Researcher: The starting design is a nanobody against a HicB-like antitoxin from Gammaproteobacteria.

Target: MRYPVALHTDDGKSFGVTVPDIPGCFSAGESEDEALDNAREAILGHLELLAEAGEEIPSALPISDHRHNPDLEGAIWGFVEVDVAPFLGKAEKINITVPSLVLRRIDRYVQSHPEEARSRSAFLTEAALERMHKSHPGDLGL

Nanobody: QVQLVESGGGLVQVGGSLRLSCVVSGSKFSLAVVGWYRQAPGKRREMVADIFALGRTKYAGSVKGRFTISRDNAKKTSYLQMNNVKPEDTGVYYCRLIYPRIYWGQGTQVTVSS

Here is the predicted structure of the unmutated complex.
């Protein structure tokens, strides 16, 4: 999952990082690269605690959803990509019925876009999360 | 205006204990990352400990097992419990807050005597 991050600096030497989709997730560093590396660690640590508590992990929203937040004014926008699969719970095998032409399109898409999804199951999981967020964005933090 | 006020510094003997406090005003303390940093004379300021909003902690290797960072969200206060102190722990201890900007306190002096 690719989380947008907002970098701030007052002196060009120390950088604060905010992860707007994960309340309470901040980091800092003495360079952009260090601050982003620390942000990745902060995200993983935060998601681990949410998973241990049985809480859902936050979805990543586009930068456009955060762009005019006054708390993030003057930010340099970037992204931090993390593998969230460890924090979604144990994998369960289920049986589902999917129209065969749709399934073939999914398989073809996965084969041609390995950077987006590594498997049919990964594709379906990500698509379901995105659809639920798009339909009911408030359900993640009413 | 975010303000951080450290207290609890002073003179402590080698092997002794000291508790530092950082009271924060002007922020949503419960969502912030709070940390303690120290600076010895002629050295750069270094990380000692951080505590994250959900209670996850990180420590410098030199203090792990001897120091404990904690937070009390109701009092908007972070504590650094320093046990089994060593001469190399001498320095000015600063509270740091991230929410979302970086804020520093004025520091409190800790002097470890032999």
């Amino acid at each position: 999952m690719r989380y947008p991050v907002a970098l701030h600096t007052d002196d060009g030497k120390s950088f604060g990082v905010t992860v707007p989709d994960i309340p309470g997730c901040f980091s800092a560093g003495e360079s952009e690269d260090e601050a982003l590396d620390n942000a990745r660690e902060a995200i993983l640590g935060h998601l681990e605690l949410l998973a241990e508590a049985g809480e859902e992990i936050p979805s990543a929203l586009p930068i456009s959803d955060h762009r005019h937040n006054p708390d993030l004014e003057g930010a340099i926008w970037g992204f931090v990509e993390v593998d969230v699969a460890p924090f979604l719970g144990k994998a369960e095998k289920i049986n589902i019925t999917v129209p065969s032409l749709v399934l073939r399109r999914i398989d073809r898409y996965v084969q041609s876009h390995p950077e987006e999804a590594r498997s049919r199951s990964a594709f379906l999981t990500e698509a379901a999360l995105e659809r639920m967020h798009k339909s009911h964005p408030g359900d993640l933090g009413l | 205006q975010v303000q951080l006020v450290e207290s609890g510094g002073g003179l402590v003997q080698v092997g002794g204990s000291l508790r530092l406090s950082c009271v924060v005003s002007g922020s949503k303390f419960s969502l912030a990352v709070v940390g303690w940093y120290r600076q010895a004379p002629g050295k750069r300021r270094e990380m000692v400990a951080d505590i994250f909003a959900l209670g996850r902690t990180k420590y410098a290797g030199s203090v792990k097992g001897r120091f404990t960072i904690s937070r009390d969200n109701a009092k908007k206060t972070s504590y650094l419990q320093m046990n089994n102190v060593k001469p190399e722990d001498t320095g000015v201890y600063y509270c740091r807050l991230i929410y979302p900007r970086i804020y520093w306190g004025q520091g409190t002096q800790v002097t470890v005597s032999s």

How does it sit?

Modeller: Every structure and outcome here is computed, with no experiment behind it. Numbering runs straight along each chain, without an antibody scheme.

The binder's L31, V33, I98, Y99 and P100 gather around the target's G24 and F26. In CDR2, L54 rests against the target's H46, L49 and L50, while R56 and K58 form salt bridges with its E41. In CDR3, R101 pairs with the target's D10, and I102 lies against its S14 and G16.

Researcher: The first round is A53S/I98V. A53 touches the target's G24, and I98 its F26 and S27. How is the predicted favourability of binding affected?

Modeller: It is essentially unaffected, so the starting design remains the parent, the design we build on. S53 hydrogen-bonds to the target's G24 backbone, while the shorter V98 keeps F26 but loses S27. Small gains and losses may cancel.

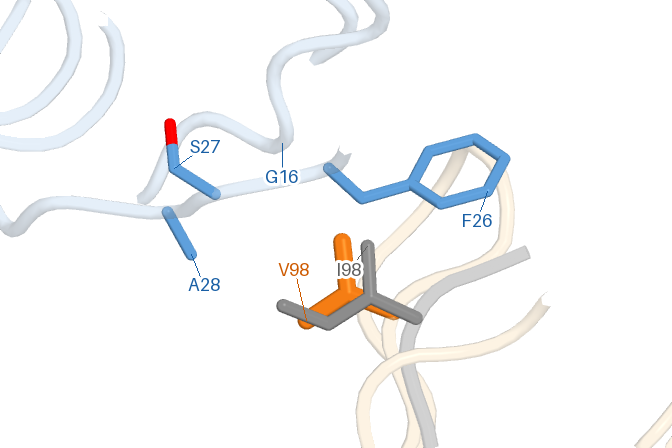
I98V beside the target's F26 and S27, with the old side chain gray, the new one orange and target residues blue. Each close-up shows one of several predicted models, with close polar atoms joined by dashes; the text follows the consensus of the predictions, so the two can differ.

Researcher: Next is V33L/R56Y. V33 meets the target's F26, and R56 its E41 and G45. Does this push predicted affinity up or down?

Modeller: Neither, it seems, and the parent stays. L33 still meets the target's F26. Y56 gives up the salt bridge and lies against the target's G45 and L49, while the binder's F52 gains contact with that helix. The added packing may offset the lost charge pair.

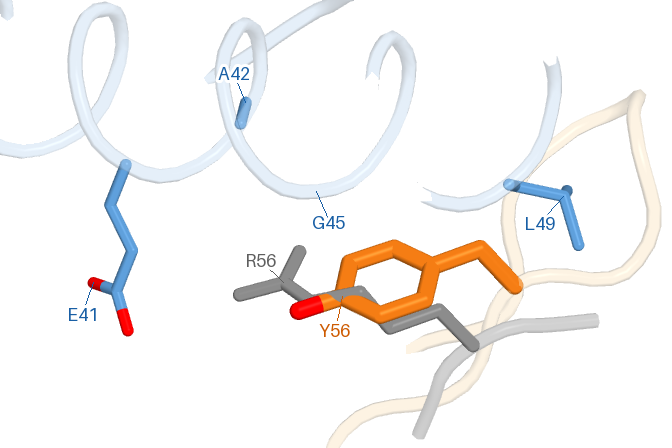
R56Y near the target's E41, G45 and L49.

Researcher: In L31E/R56W, L31 starts against the target's P23 and G24, and R56 again pairs with its E41. Is complex formation favoured or disfavoured?

Modeller: Favoured, by prediction, and this becomes the parent. W56 covers the target's E41, A42 and G45, and the binder's F52 meets A42 and H46. E31 only grazes the target. Glycine and alanine leave a helix face open, which plausibly suits a broad ring, though the two substitutions aren't separated.

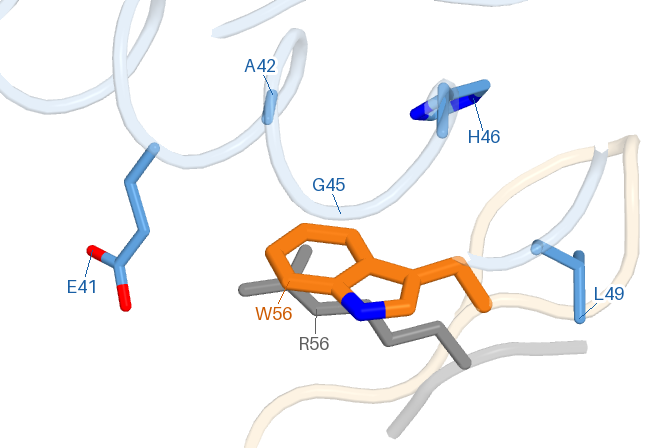
R56W with the target's E41, A42 and G45.

Researcher: F52S/W56L/K58Y replaces the residues touching the target's E41, A42, G45 and H46. Should I expect binding to stay intact or change?

Modeller: Expect a large change for the worse, so we keep the parent. No reliable pose emerges. Removing two rings and a salt bridge together probably leaves too little holding the helix.

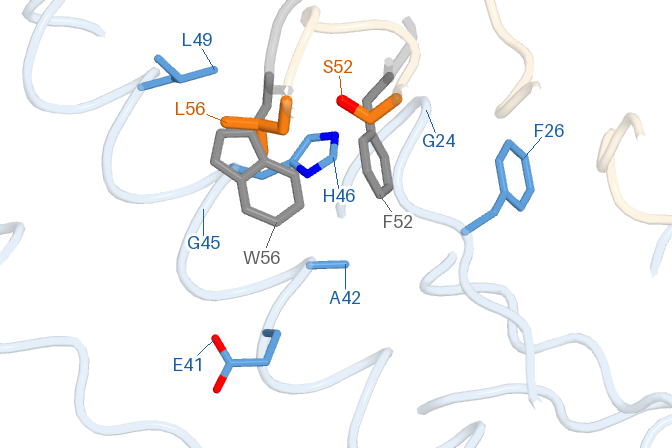
W56L and F52S near the target's E41, A42, G45 and H46.

Researcher: What about G55W/P100N? G55 brushes the target's L49, while P100 touches its H8 and F26 and makes a backbone hydrogen bond to H8. Is the binder likely to be stickier?

Modeller: No, it is predicted to be less sticky, and the parent stands. W55 finds no lasting contact. N100 hydrogen-bonds to the target's T18 and D71 backbone but leaves H8 and F26. The new bonds may not repay that loss.

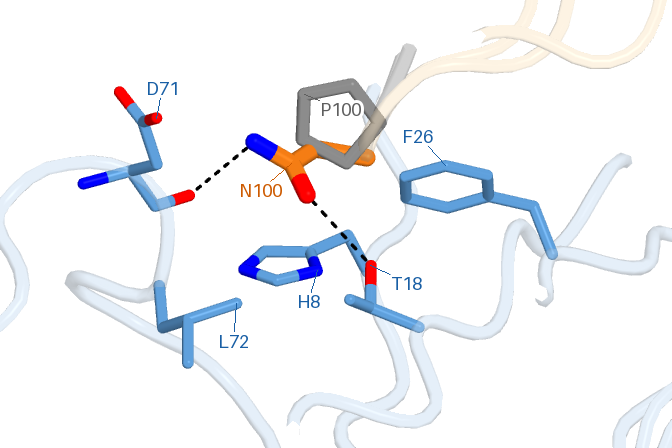
P100N among the target's H8, T18, F26 and D71.

Researcher: In F52Y/K58L, F52 rests on the target's A42 and H46, and K58 pairs with its E41. What happens to the computed favourability of binding?

Modeller: It goes down, so neither substitution is kept. Y52 touches the same residues, but L58 hardly reaches the target's E41. Leucine cannot form the salt bridge, a likely cost, though the added hydroxyl could also matter.

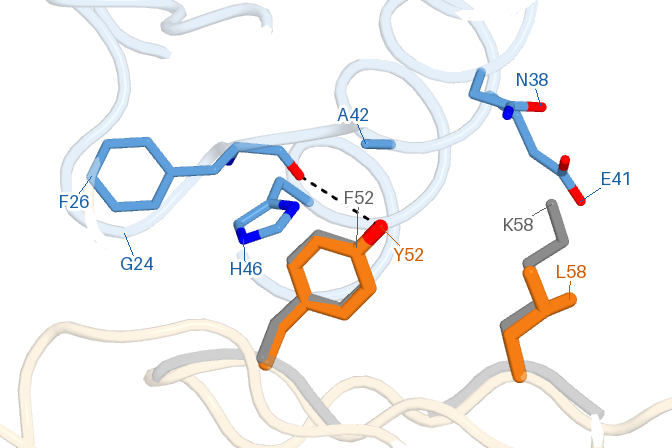
F52Y and K58L near the target's E41, A42 and H46.

Researcher: Next comes F52S/G55H/I102Y. F52 touches the target's A42 and H46, G55 skims its L49, and I102 meets its S14 and A28. Does predicted affinity rise or fall?

Modeller: It falls sharply, and the parent stays. S52 hydrogen-bonds to the target's H46, Y102 bonds to the backbone of its D10 and S14, and H55 adds little. Contact with the target's A42 and A28 fades at those positions, and P100 loses its bond to H8. Extra hydrogen bonds apparently don't ensure a better fit.

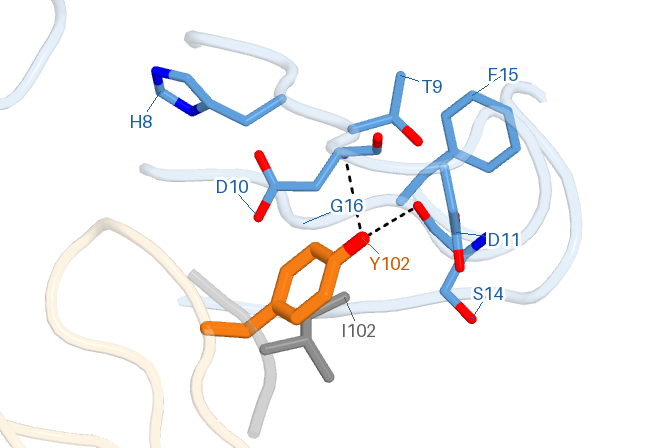
I102Y near the target's D10, S14 and G16.

Researcher: In E31I/F52Y, E31 grazes the target's G24 and F26, and F52 lies on its A42 and H46. Is the complex favoured or disfavoured?

Modeller: Strongly disfavoured in the prediction, so we keep the parent. Both new residues touch what the old ones did, although P100 loses its bond to the target's H8. The contacts don't explain so large a drop.

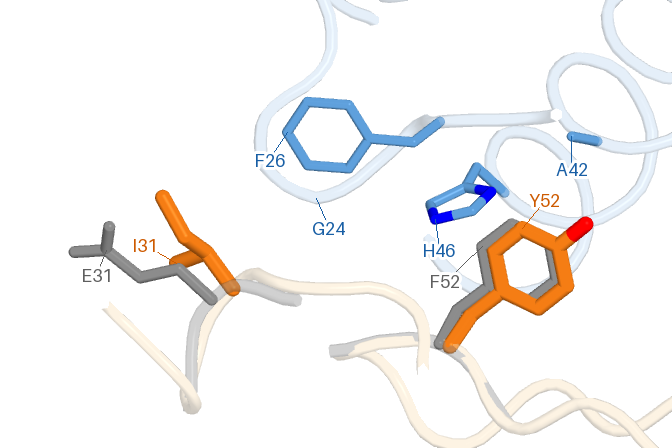
F52Y and E31I near the target's G24, F26, A42 and H46.

Researcher: V33I/P100L changes two residues against the target's F26, with P100 also meeting its H8. Should I expect binding to change?

Modeller: Yes, expect it to be much worse, and both are dropped. I33 keeps the target's F26, but L100 leaves H8 and F26 for D71. As with asparagine, a longer side chain here may be unable to sit close to the target's strands.

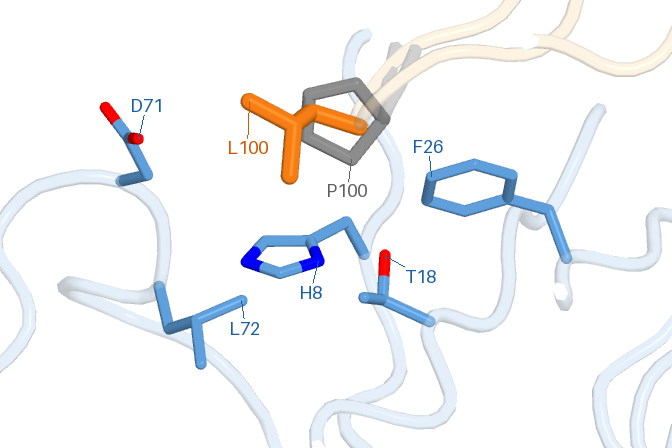
P100L among the target's H8, F26 and D71.

Researcher: Now G55D/Y99Q/I102L. G55 brushes the target's L49, Y99 touches its F26, and I102 its S14 and A28. Is this likely to be stickier?

Modeller: No, it is predicted to be far less sticky, and the parent stands. D55 has no stable contact, Q99 still meets the target's F26, and L102 shifts from A28 toward F15 and G16. The binder's R45 gains a salt bridge with the target's E30. Losing the aromatic ring beside F26 may hurt, but the cause isn't isolated.

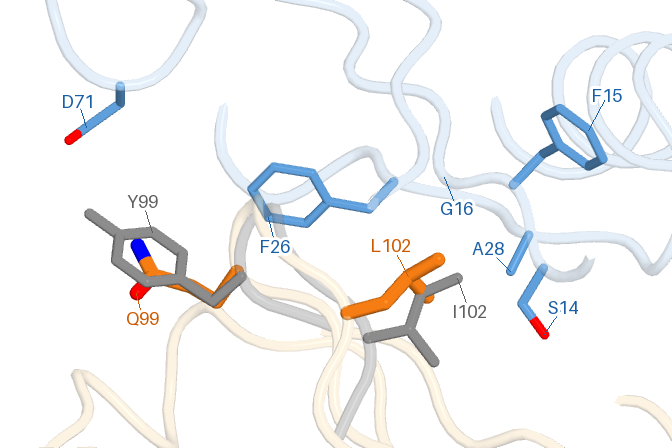
I102L and Y99Q near the target's S14, G16, F26 and A28.

Researcher: F52L/G55Y/W56Q alters residues facing the target's helix, from E41 to L49. How is the predicted favourability of binding affected?

Modeller: It drops steeply, so the parent stays. The binder has no dependable placement. Glutamine may be a poor replacement for tryptophan's flat surface, and the loop may also need glycine's flexibility.

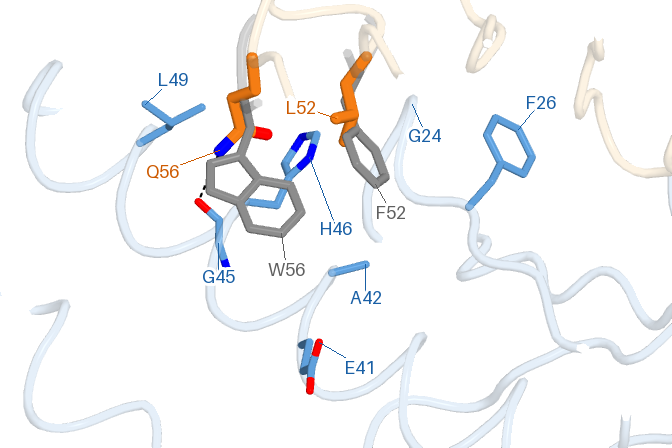
W56Q and F52L near the target's E41, A42, G45 and H46.

Researcher: In V33F/K58H, V33 touches the target's F26, and K58 pairs with its E41. Does modelled affinity go up or down?

Modeller: Far down, and neither is kept. F33 reaches the target's F26 and S27, while the binder's I98 loses S27 and A28, which suggests crowding. H58, shorter than lysine and mostly uncharged, holds no steady contact.

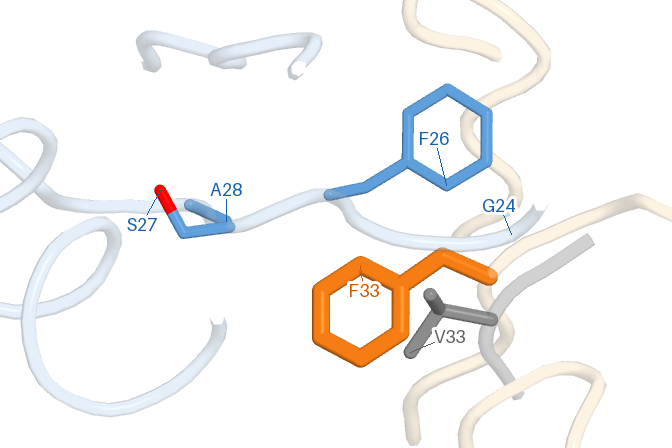
V33F beside the target's F26, S27 and A28.

Researcher: Next is I98V/P100G/R101F. I98 touches the target's F26, S27 and A28, P100 its H8 and F26, and R101 meets its H8 and pairs with D10. Is complex formation favoured or disfavoured?

Modeller: It is predicted to be favoured, giving a new parent. V98 keeps the target's F26 and A28, G100 skims the strands, and F101 lies along H8, T9 and D10. The binder's Y99 gains a hydrogen bond to the target's D71. Glycine may let the loop settle with the new ring against the target. I98V was part of a neutral pair earlier, so the other two are likelier contributors.

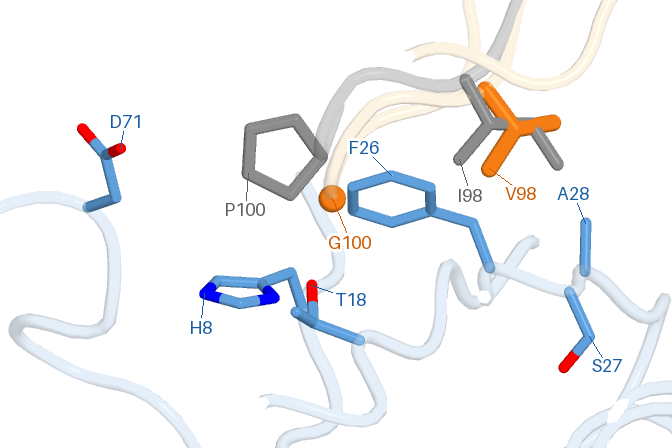
P100G and I98V near the target's H8, T18, F26 and A28.

Researcher: In K58E/F101R, K58 pairs with the target's E41, and F101 covers its H8, T9 and D10. Should I expect binding to stay intact?

Modeller: Expect it to worsen, so the parent stands. R101 restores the salt bridge to the target's D10, but E58 has no lasting contact, and the binder's F52 and W56 lose helix contacts. Repulsion between E58 and the target's E41 is plausible, so this doesn't settle which residue suits position 101.

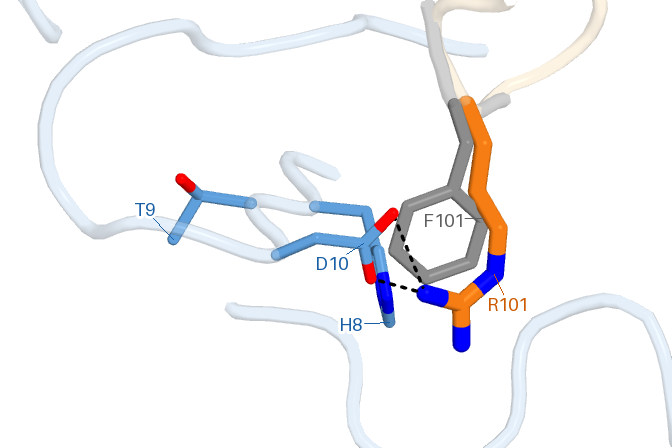
F101R beside the target's H8, T9 and D10.

Researcher: What about A32V/G100D/I102L? A32 grazes the target's F26, G100 skims its strands, and I102 touches its S14, F15, G16 and A28. Is it likely to be stickier?

Modeller: No, it is predicted to be much less sticky, and all three are dropped. There is no trustworthy pose to inspect. Aspartate may put bulk and charge where the loop runs close to the target.

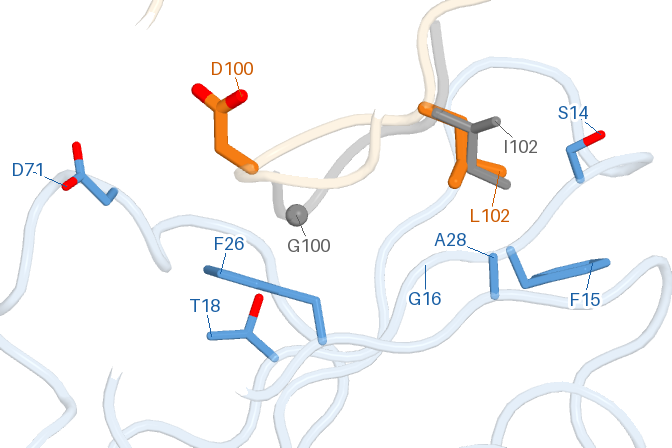
I102L and G100D near the target's S14, G16, T18 and F26.

Researcher: In V98Y/Y99W/I102A, V98 and Y99 meet the target's F26, Y99 bonds to its D71, and I102 spans S14 to G16 and A28. How does the computed favourability of binding respond?

Modeller: It falls a long way, and the parent stays. The pose is too uncertain to read. Larger rings could crowd the target's F26, while alanine would cover less of the neighbouring strand.

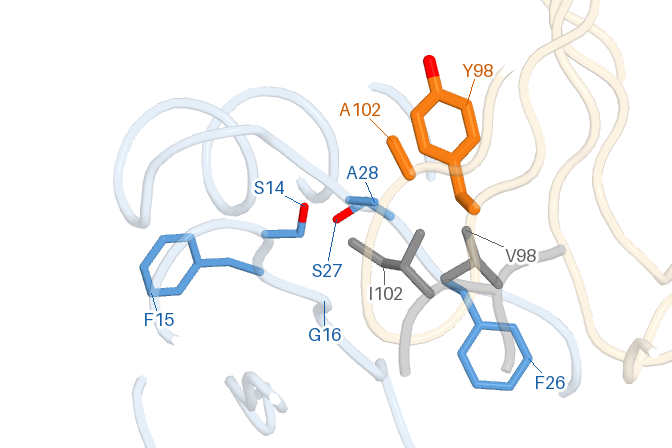
V98Y and I102A near the target's S14, G16, F26 and A28.

Researcher: Now V33L/F52A. V33 touches the target's F26, and F52 its A42 and H46. Does this push predicted affinity up or down?

Modeller: Up, and it becomes the parent. L33 keeps the target's F26, A52 only brushes G24 and H46, and the binder's W56 now reaches H46. Removing the ring may let tryptophan settle along the helix. Small size alone isn't a rule, since both designs with S52 fared badly, albeit with other changes.

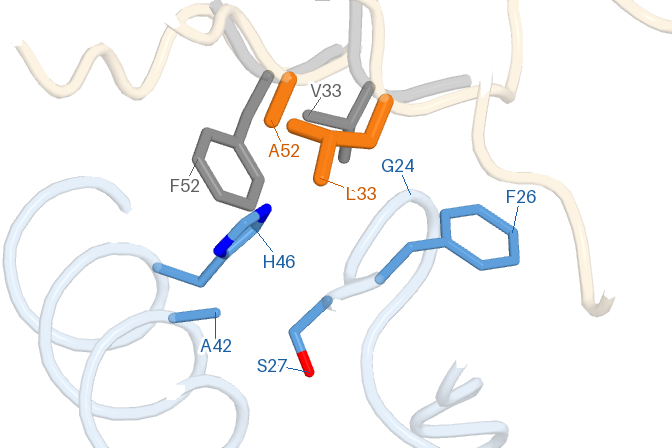
F52A and V33L near the target's G24, F26 and H46.

Researcher: In E31T/L54Y, E31 grazes the target's G24 and F26, and L54 rests on its H46. Is the complex favoured or disfavoured?

Modeller: Disfavoured, as modelled, so we keep the parent. T31 remains marginal, and Y54 touches the target's L49 as well as H46. These contacts don't account for the decline.

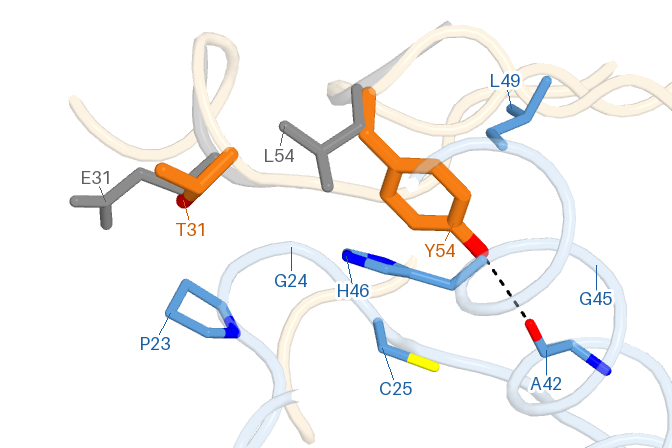
L54Y and E31T near the target's G24, H46 and L49.

Researcher: Which design comes out best overall?

Modeller: The one carrying L31E/V33L/F52A/R56W/I98V/P100G/R101F. It is predicted to bind far better than the starting design, with a confidently modelled interface.

Final sequence: QVQLVESGGGLVQVGGSLRLSCVVSGSKFSEALVGWYRQAPGKRREMVADIAALGWTKYAGSVKGRFTISRDNAKKTSYLQMNNVKPEDTGVYYCRLVYGFIYWGQGTQVTVSS

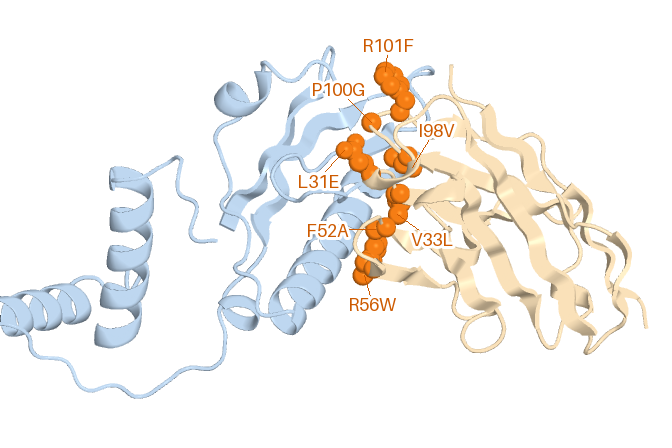
The whole final complex, with the target pale blue, the binder pale orange and side chains that differ from the start as orange spheres.

Researcher: So what does this target want from a binder?

Modeller: On the target's helix, the predictions favour a broad aromatic, W56, across E41, A42, G45 and H46, with L54 against H46 and a positive K58 paired with E41. Around the target's F26, they favour moderate aliphatic side chains, L33 and V98, plus the ring of Y99. The target's D71 takes a hydrogen bond from Y99 and a salt bridge from the binder's K28. F101 covers the target's H8 to D10, and I102 its S14 to G16 and A28. The binder's A52 and G100 probably help by leaving room.

The predictions argue against replacing the binder's G55, K58 or I102, putting rings at 33 or 98, or placing asparagine, leucine or aspartate at 100. Every design with such a change fared worse, though always alongside other substitutions. Overall, they favour close packing with a few well-placed polar contacts over simply adding hydrogen bonds.